# A minibinder sheet against a DUF4823 protein

The starting design is a 76-residue minibinder that lays a four-stranded sheet against a bacterial DUF4823 domain-containing protein.

Starting design: GPPELQFLAPSRPSPDRVRIFESDDSIFVFWPDGGVLQVLPDPDSTEEALEVLREFLAENGLEEEFEEFLRDRERR

Target: MKITVKMMELWLLLVTAAAWLGGCAGCGGYEKGARVTPAFVAAQGSRVYVHPPKDQKLSGWMETYIDMELEHLGFKPVESPAPGDLLAYYSYSYDWDEPSYIRDFMIVFKPYPGNDPALLASASCYHRCSCSFTQAGGQEVHHAFTALREELNALAGAAIPDSWR

The predicted pose of the binder on its target:
């Protein structure tokens, strides 16, 4: 049986889907996710202290990106925490041979102080492949915060209708 | 007091790549979907908390990731 044009179209769709799921094609493949609680929705506009991770070479650049994303979401990055503030812990990893190339990024939000057991929100971005050609974490941070914003909007959109207030 | 695990539950436990990191003496385990598990600092039971975490991660097929974290936790 000969392959028809329609069979080729189906085959191309299947190959494209497989490449999309498992390939390094384009190296723009990020796996991102976020979790948001109602308490994080209620905390929008809060001050956030971004705790620096120990022994991370790129923490200055990472904090710049994180502060920009926080401001975009309406939070207020601060240099020192106070009661009532949020606390953010983050981490990232980089290629062994190229420490300026970030492989993943993770952030979690808690109430200050850090020994409070509550977890308010989290976000992450992981590379799907070993290809690294972006500079110091900007894309990874942005992708994680994109997931965070999407979950935040989804939960806020599911909030109790005005007739409940 | 006894060690506690605090977490934002992943929607589905995944054998995918987790990341484990320590910050401000808390330990965090992240899943790619944004799920996170926290082990709070407890100076009286740090070793017990690590064993509880090991058992939890082993039950989820993640013991190798925990052993790598432990190796990285050691300072030179």
């Amino acid at each position: 049986m000969k392959i028809t044009v329609k069979m080729m179209e189906l085959w191309l769709l299947l190959v494209t889907a497989a490449a999309w799921l498992g390939g390094c094609a384009g190296c723009g493949g990020y796996e991102k996710g976020a979790r948001v609680t109602p308490a994080f929705v209620a905390a929008q506009g809060s001050r956030v202290y971004v705790h620096p991770p120990k022994d991370q070479k790129l923490s200055g650049w990472m904090e710049t990106y994180i502060d920009m994303e926080l401001e975009h979401l309406g939070f207020k990055p601060v240099e020192s925490p106070a009661p009532g503030d949020l606390l953010a812990y983050y981490s990232y990893s980089y290629d062994w041979d190229e420490p300026s190339y970030i492989r993943d990024f993770m952030i979690v939000f808690k109430p200050y102080p850090g020994n409070d057991p509550a977890l308010l929100a989290s976000a992450s971005c992981y590379h799907r492949c070993s290809c690294s050609f972006t500079q110091a974490g900007g894309q990874e941070v942005h992708h994680a915060f994109t997931a965070l914003r999407e979950e935040l909007n989804a939960l806020a959109g599911a909030a109790i209708p005005d007739s409940w207030r | 007091g006894p060690p506690e695990l605090q977490f934002l539950a992943p929607s589905r436990p995944s054998p995918d790549r987790v990341r484990i990191f320590e910050s401000d003496d808390s330990i965090f385990v992240f899943w790619p979907d944004g799920g996170v598990l926290q082990v709070l600092p407890d100076p009286d039971s740090t070793e017990e908390a690590l064993e509880v975490l090991r058992e939890f991660l082993a039950e989820n097929g993640l013991e190798e990731e925990f052993e790598e974290f432990l190796r990285d936790r050691e300072r030179r």

Nothing here is measured experimentally; structures and binding effects alike are computed predictions.

Residues belong to the binder unless marked as the target's. Phe21, Phe28 and Phe30 cover a patch around target Tyr89, Met106 and Val108, while Leu8 rests against target Arg35, Leu119 and Ala121. Salt bridges join Arg19 to target Asp104 and Asp33 to target Arg35.

## The central sheet and first strand

With glutamate in place of Arg19, valine in place of Phe30 and alanine in place of Gly35, the binder is predicted to be far less sticky. No reliable pose emerges. Putting a negative charge beside target Asp104 is a plausible cause, but the three effects cannot be separated.

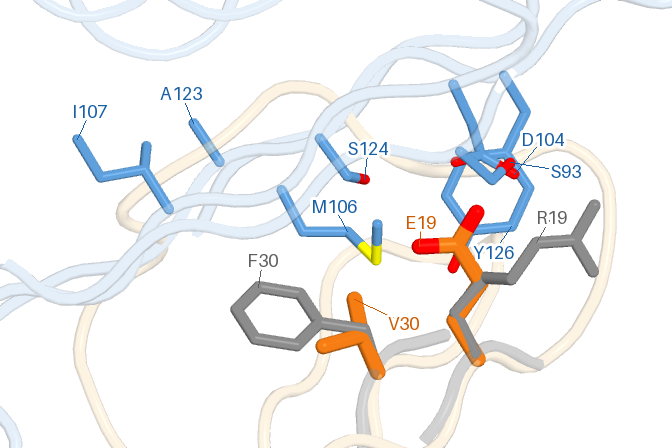
Valine for Phe30 and glutamate for Arg19, overlaid on the earlier pose near target Asp104 and Met106, with old side chains gray, new ones orange and target residues blue. The close-ups each come from a single predicted structure, whose polar contacts are dashed; some don't hold up in repeat predictions, and the text doesn't count them.

The predicted outcome of leucine in place of Phe30 is no real change in binding. The ring touches target Met106, Ile107, Val108 and Ser122; leucine keeps only the methionine. The pose shifts and Val36 reaches target Val108 and Leu119, perhaps compensating.

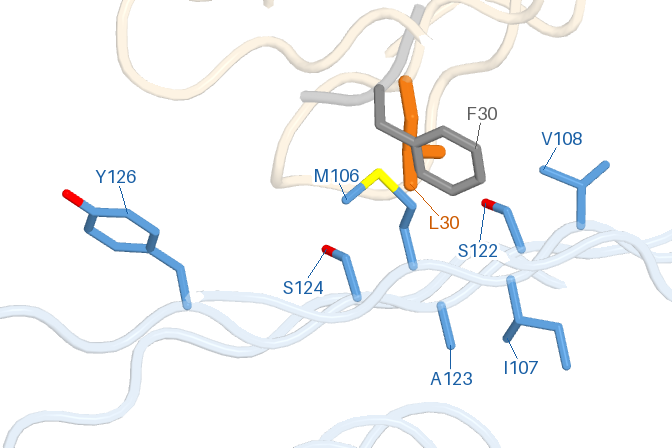
Leucine for Phe30, near target Met106 and Val108.

Note on isoleucine in place of Leu8 and methionine in place of Phe30: predicted binding goes down. Position 8 loses target Ala121, position 30 retains only target Met106, and Asp33 loses its salt bridge. Both replacements are hydrophobic, which suggests that shape matters too.

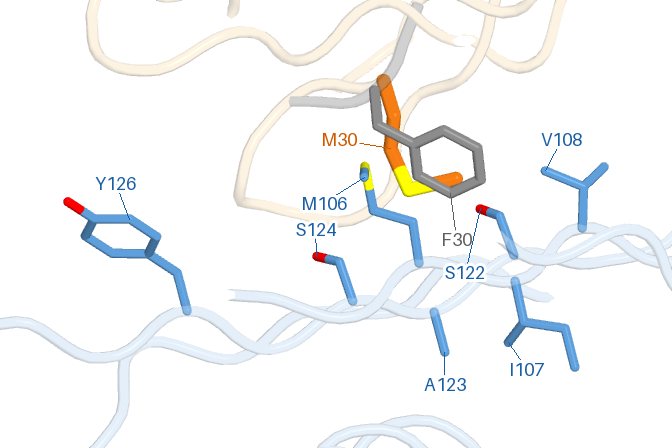
Methionine for Phe30, near target Met106 and Ser122.

Valine in place of Leu8, with leucine in place of Ser11, renders the modelled binder less sticky. Both original residues contact target Arg35, whereas neither replacement holds a contact in the shifted pose. Valine may be too short, and leucine lacks serine's hydrogen-bonding hydroxyl.

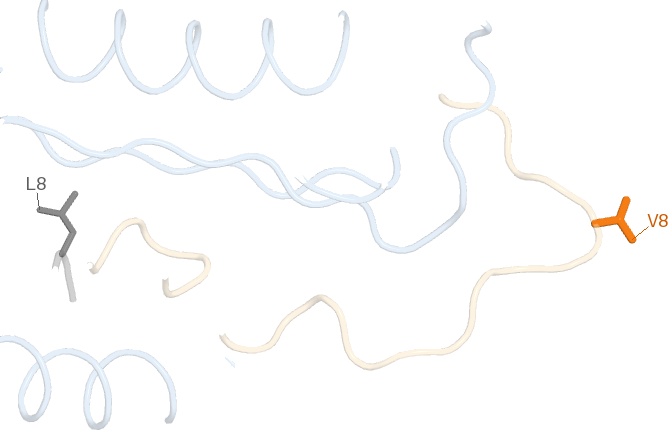
Valine for Leu8, with the old binder overlaid on the new pose.

## The fourth strand and nearby loops

The computed outcome of alanine in place of Gln38 is essentially unchanged binding. Hydrogen bonds to target Lys110 and the backbone of target Pro117 disappear, while contact with target Leu119 survives. Such bonds may earn little because water competes for the same groups.

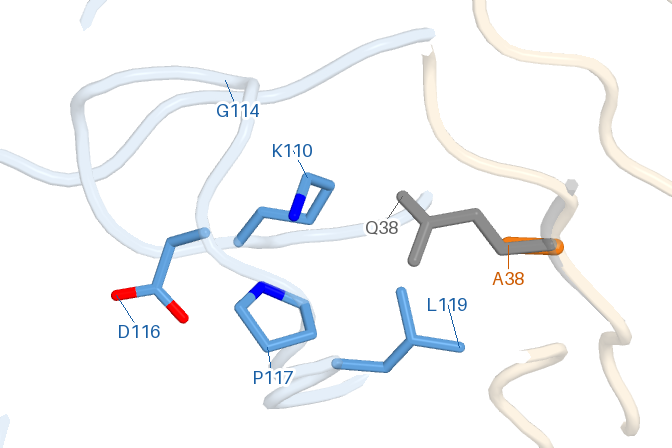
Alanine for Gln38, near target Lys110, Pro117 and Leu119.

Note on glutamate in place of Val18 and serine in place of Asp33: predicted binding falls sharply, leaving no dependable pose. Serine cannot reproduce the salt bridge to target Arg35. Val18 only grazes target Tyr126, though a charge there might disturb the binder's own fold.

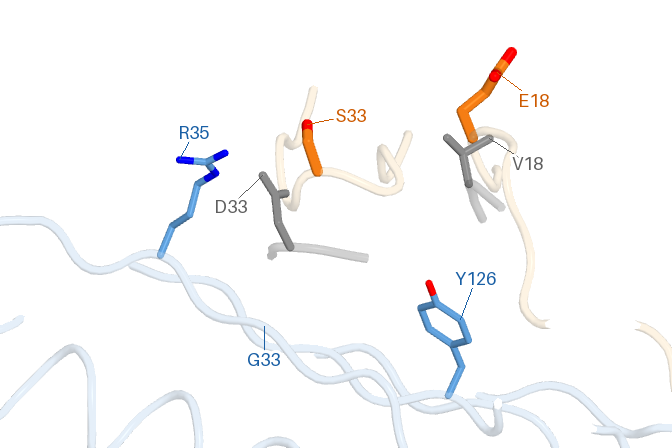
Serine for Asp33 and glutamate for Val18, near target Arg35 and Tyr126.

In this variant, tyrosine in place of Pro10 and threonine in place of Gly34 render the binder far less sticky by prediction. Originally, Pro10 brushes target Arg35 and the Gly34 backbone hydrogen-bonds to target Ser122. Larger residues might crowd this edge or alter its backbone, but the new pose is too uncertain to tell.

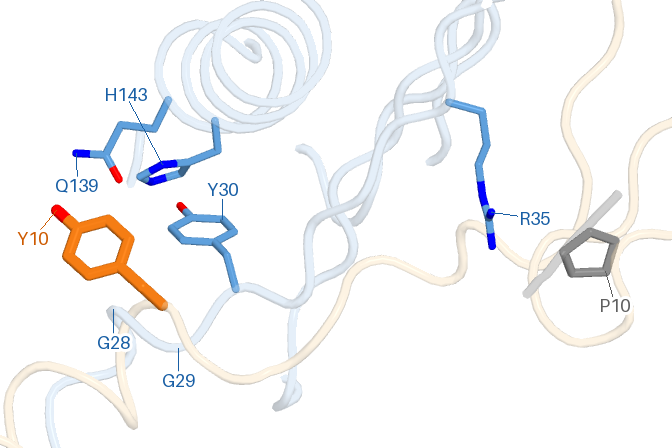
Tyrosine for Pro10, overlaid on the earlier pose near target Tyr30 and Arg35.

## The hydrophobic face

The expected outcome of phenylalanine in place of Leu8 and arginine in place of Phe30 is a loss of binding. Phe8 touches more of the target, and Arg30 pairs with target Asp104. However, the pose shifts and Asp33 loses its backbone bond to target Ala34. New contacts may not repay the cost of displacing old ones.

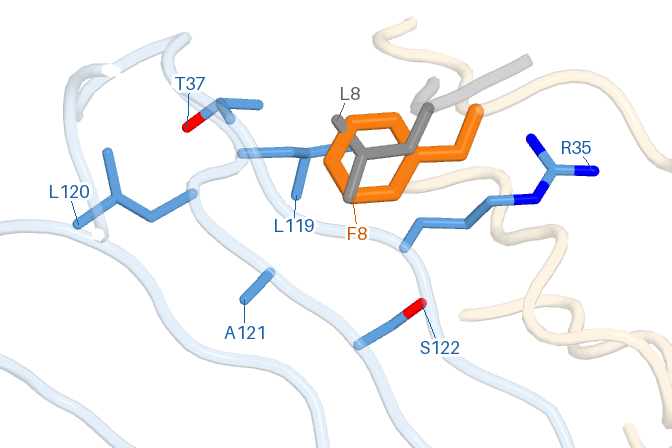
Phenylalanine for Leu8, near target Arg35, Thr37 and Leu119.

Note on serine in place of Pro15, threonine in place of Ser23 and valine in place of Phe30: predicted binding goes up. Position 15 makes no lasting contact, and position 23 stays against target Tyr89. Val30 covers less than the ring but keeps target Met106 and its backbone bond to target Tyr126. Pro32 gains a backbone bond to target Gly33, suggesting better seating, though no single substitution can be credited. All three carry forward in the best design so far.

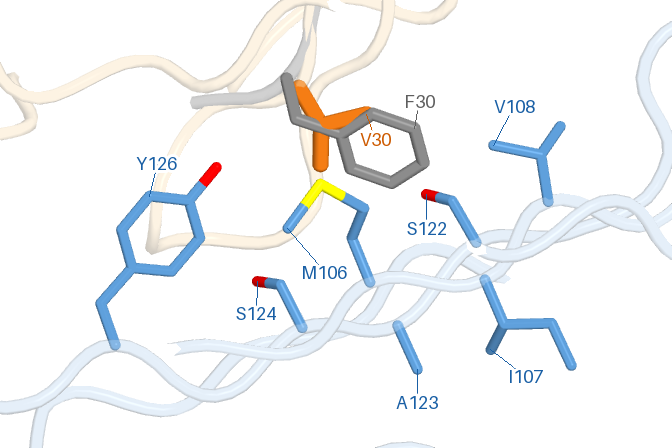
Valine for Phe30, near target Met106 and Tyr126.

Glutamine in place of Leu8, leucine in place of Phe28 and valine in place of Arg75 render the modelled binder far less sticky. Position 8 keeps only target Leu119, and position 28 loses target Tyr89 and Lys110. Position 75 has no stable contact either way, so thinner packing at the other two sites is the likelier cause.

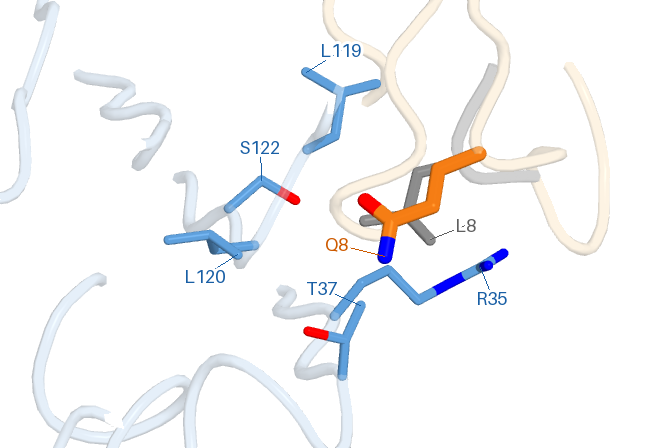
Glutamine for Leu8, near target Arg35 and Leu119.

The predicted outcome of aspartate in place of Glu4, histidine in place of Phe21 and alanine in place of Thr23 is a large loss of binding. Position 4 gives up a marginal contact. His21 hydrogen-bonds to target Ser91 and Asp104 but leaves target Tyr89, which Ala23 scarcely reaches. The new polar bonds apparently fail to replace that packing.

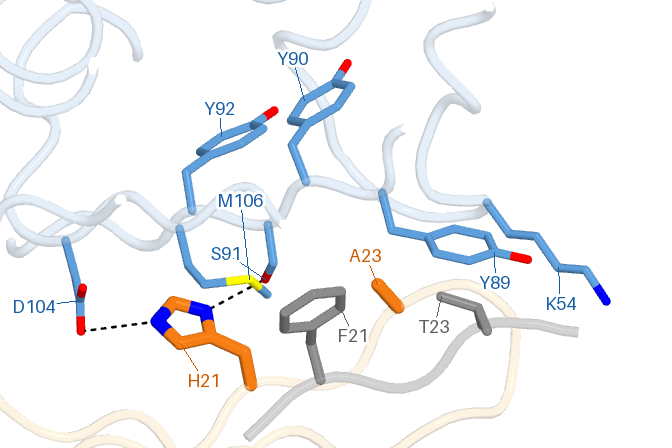
Histidine for Phe21 and alanine for Thr23, near target Tyr89, Ser91 and Asp104.

## The periphery and second strand

Note on glutamate in place of Asp72: computed binding stays put. This helix position keeps its charge, and neither side chain engages the target steadily. Aspartate is retained.

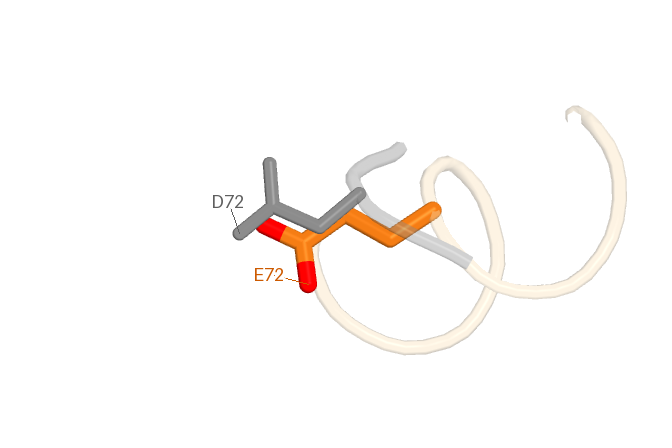
Glutamate for Asp72, with no target residue close by.

Tyrosine in place of Arg17, with valine in place of Phe21, is predicted to make the binder less sticky. Position 17 trades a hydrogen bond to the backbone of target His127 for one to target Asp104. Val21 keeps target Ser91 and Met106 but misses target Tyr89 and Tyr90, so its shorter reach may contribute.

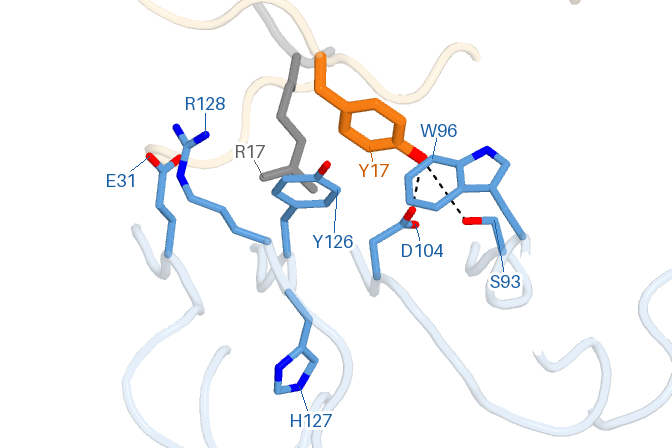
Tyrosine for Arg17, near target Asp104, Tyr126 and His127.

The modelled outcome of leucine in place of Phe21, glutamate in place of Asp24 and serine in place of Gly34 is a loss of binding. Leu21 loses target Tyr90 and Ser91, and position 24 loses its faint contacts. Ser34 adds hydrogen bonds to target Gly33 and Ser124, but the Trp31 backbone releases the latter, possibly offsetting that gain.

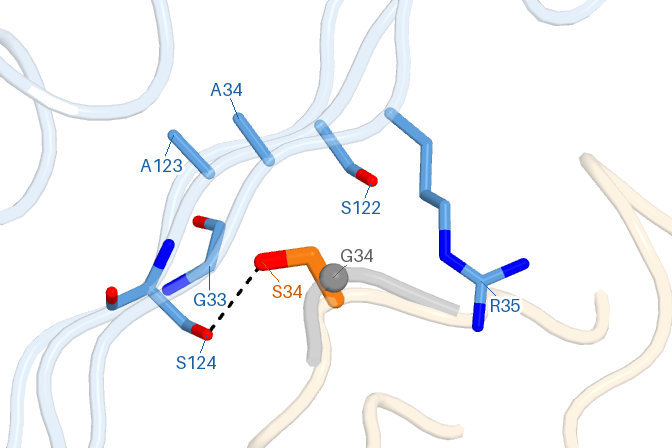
Serine for Gly34, near target Gly33, Ser122 and Ser124.

Note on valine in place of Arg12: predicted binding holds level. Neither residue keeps a target contact. Nearby, Leu8 loses target Thr37 and Ala9 loses its backbone bond to target Arg35, suggesting that both contacts are dispensable. Arginine stays.

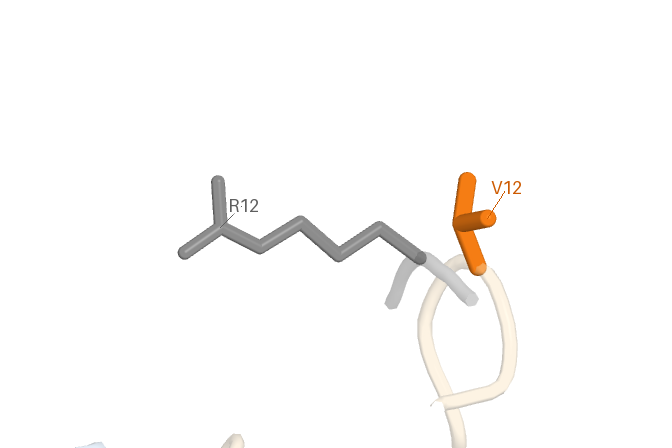
Valine for Arg12, with no target residue close by.

Glycine in place of Ala9 and arginine in place of Asn60 render the modelled binder stickier. The contacts do not explain why: Gly9 merely skims target Arg35, where alanine's backbone forms a hydrogen bond, and position 60 remains off the interface. Val36 meanwhile moves from target Ser122 to target Val108. Both substitutions join the best design so far.

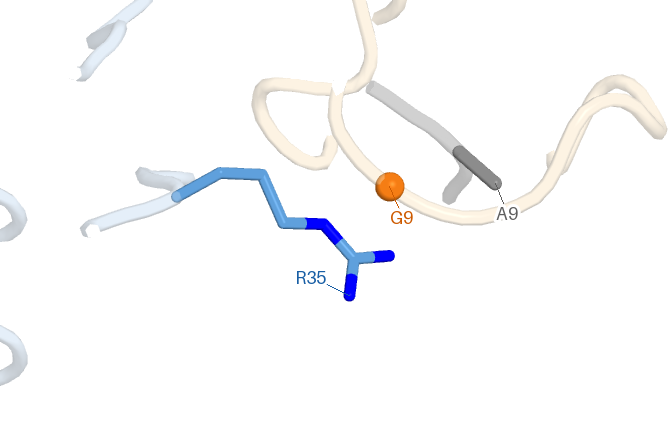
Glycine for Ala9, near target Arg35.

The predicted outcome of arginine in place of Pro41 is a gain in binding. Neither residue contacts the target steadily, so the effect is probably indirect, perhaps through loop flexibility or charge. Arg19 gains target Ser93 and Asp25 bonds to the backbone of target Asn115, while Phe21 leaves target Met106. This substitution also carries forward.

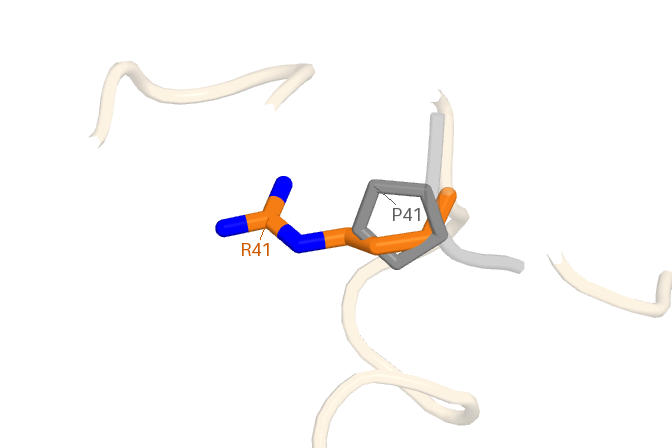
Arginine for Pro41, with no target residue close by.

Note on proline in place of Leu8, isoleucine in place of Phe21 and alanine in place of Gly35: predicted binding drops steeply, and no trustworthy pose remains. Proline may break the first strand, isoleucine removes the ring lying against target Tyr89, and alanine adds bulk near target Arg35 and Ser122. Any could contribute.

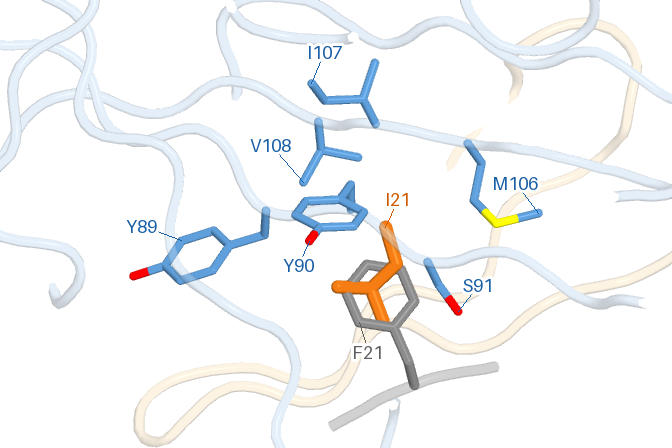
Isoleucine for Phe21, near target Tyr89, Ser91 and Met106.

## The whole interface

The best design overall carries Gly9, Ser15, Thr23, Val30, Arg41 and Arg60, and is predicted to bind far better than the start.

Final design: GPPELQFLGPSRPSSDRVRIFETDDSIFVVWPDGGVLQVLRDPDSTEEALEVLREFLAERGLEEEFEEFLRDRERR

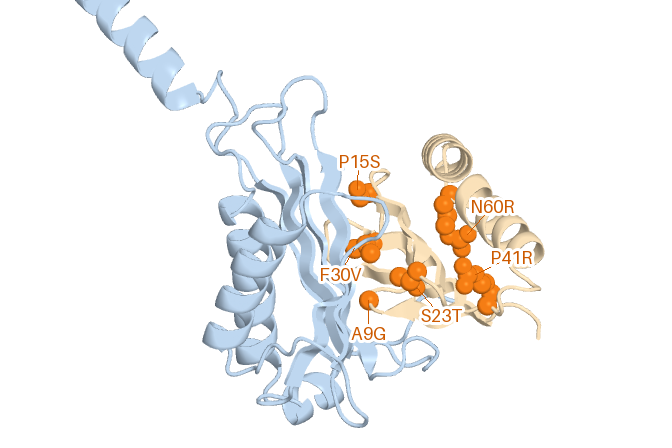
The final complex, with the target pale blue, the binder pale orange and side chains that differ from the start as orange spheres.

The predictions favor leucine at binder position 8, against target Arg35 and Leu119, and phenylalanines at 21 and 28, around target Tyr89. Position 30 needs no ring: leucine or valine can cover target Met106. They also favor keeping Arg19 facing the target's strands, Asp33 paired with target Arg35, and glycines at 34 and 35. Position 38 tolerates alanine, and position 41 does better with arginine than proline.

The changes to avoid are shortening Leu8 or making it polar, removing the rings at 21 and 28, reversing the charge at 19, neutralizing 33, and adding bulk at 34 or 35. These cautions come from combined substitutions, so each position's share remains an inference.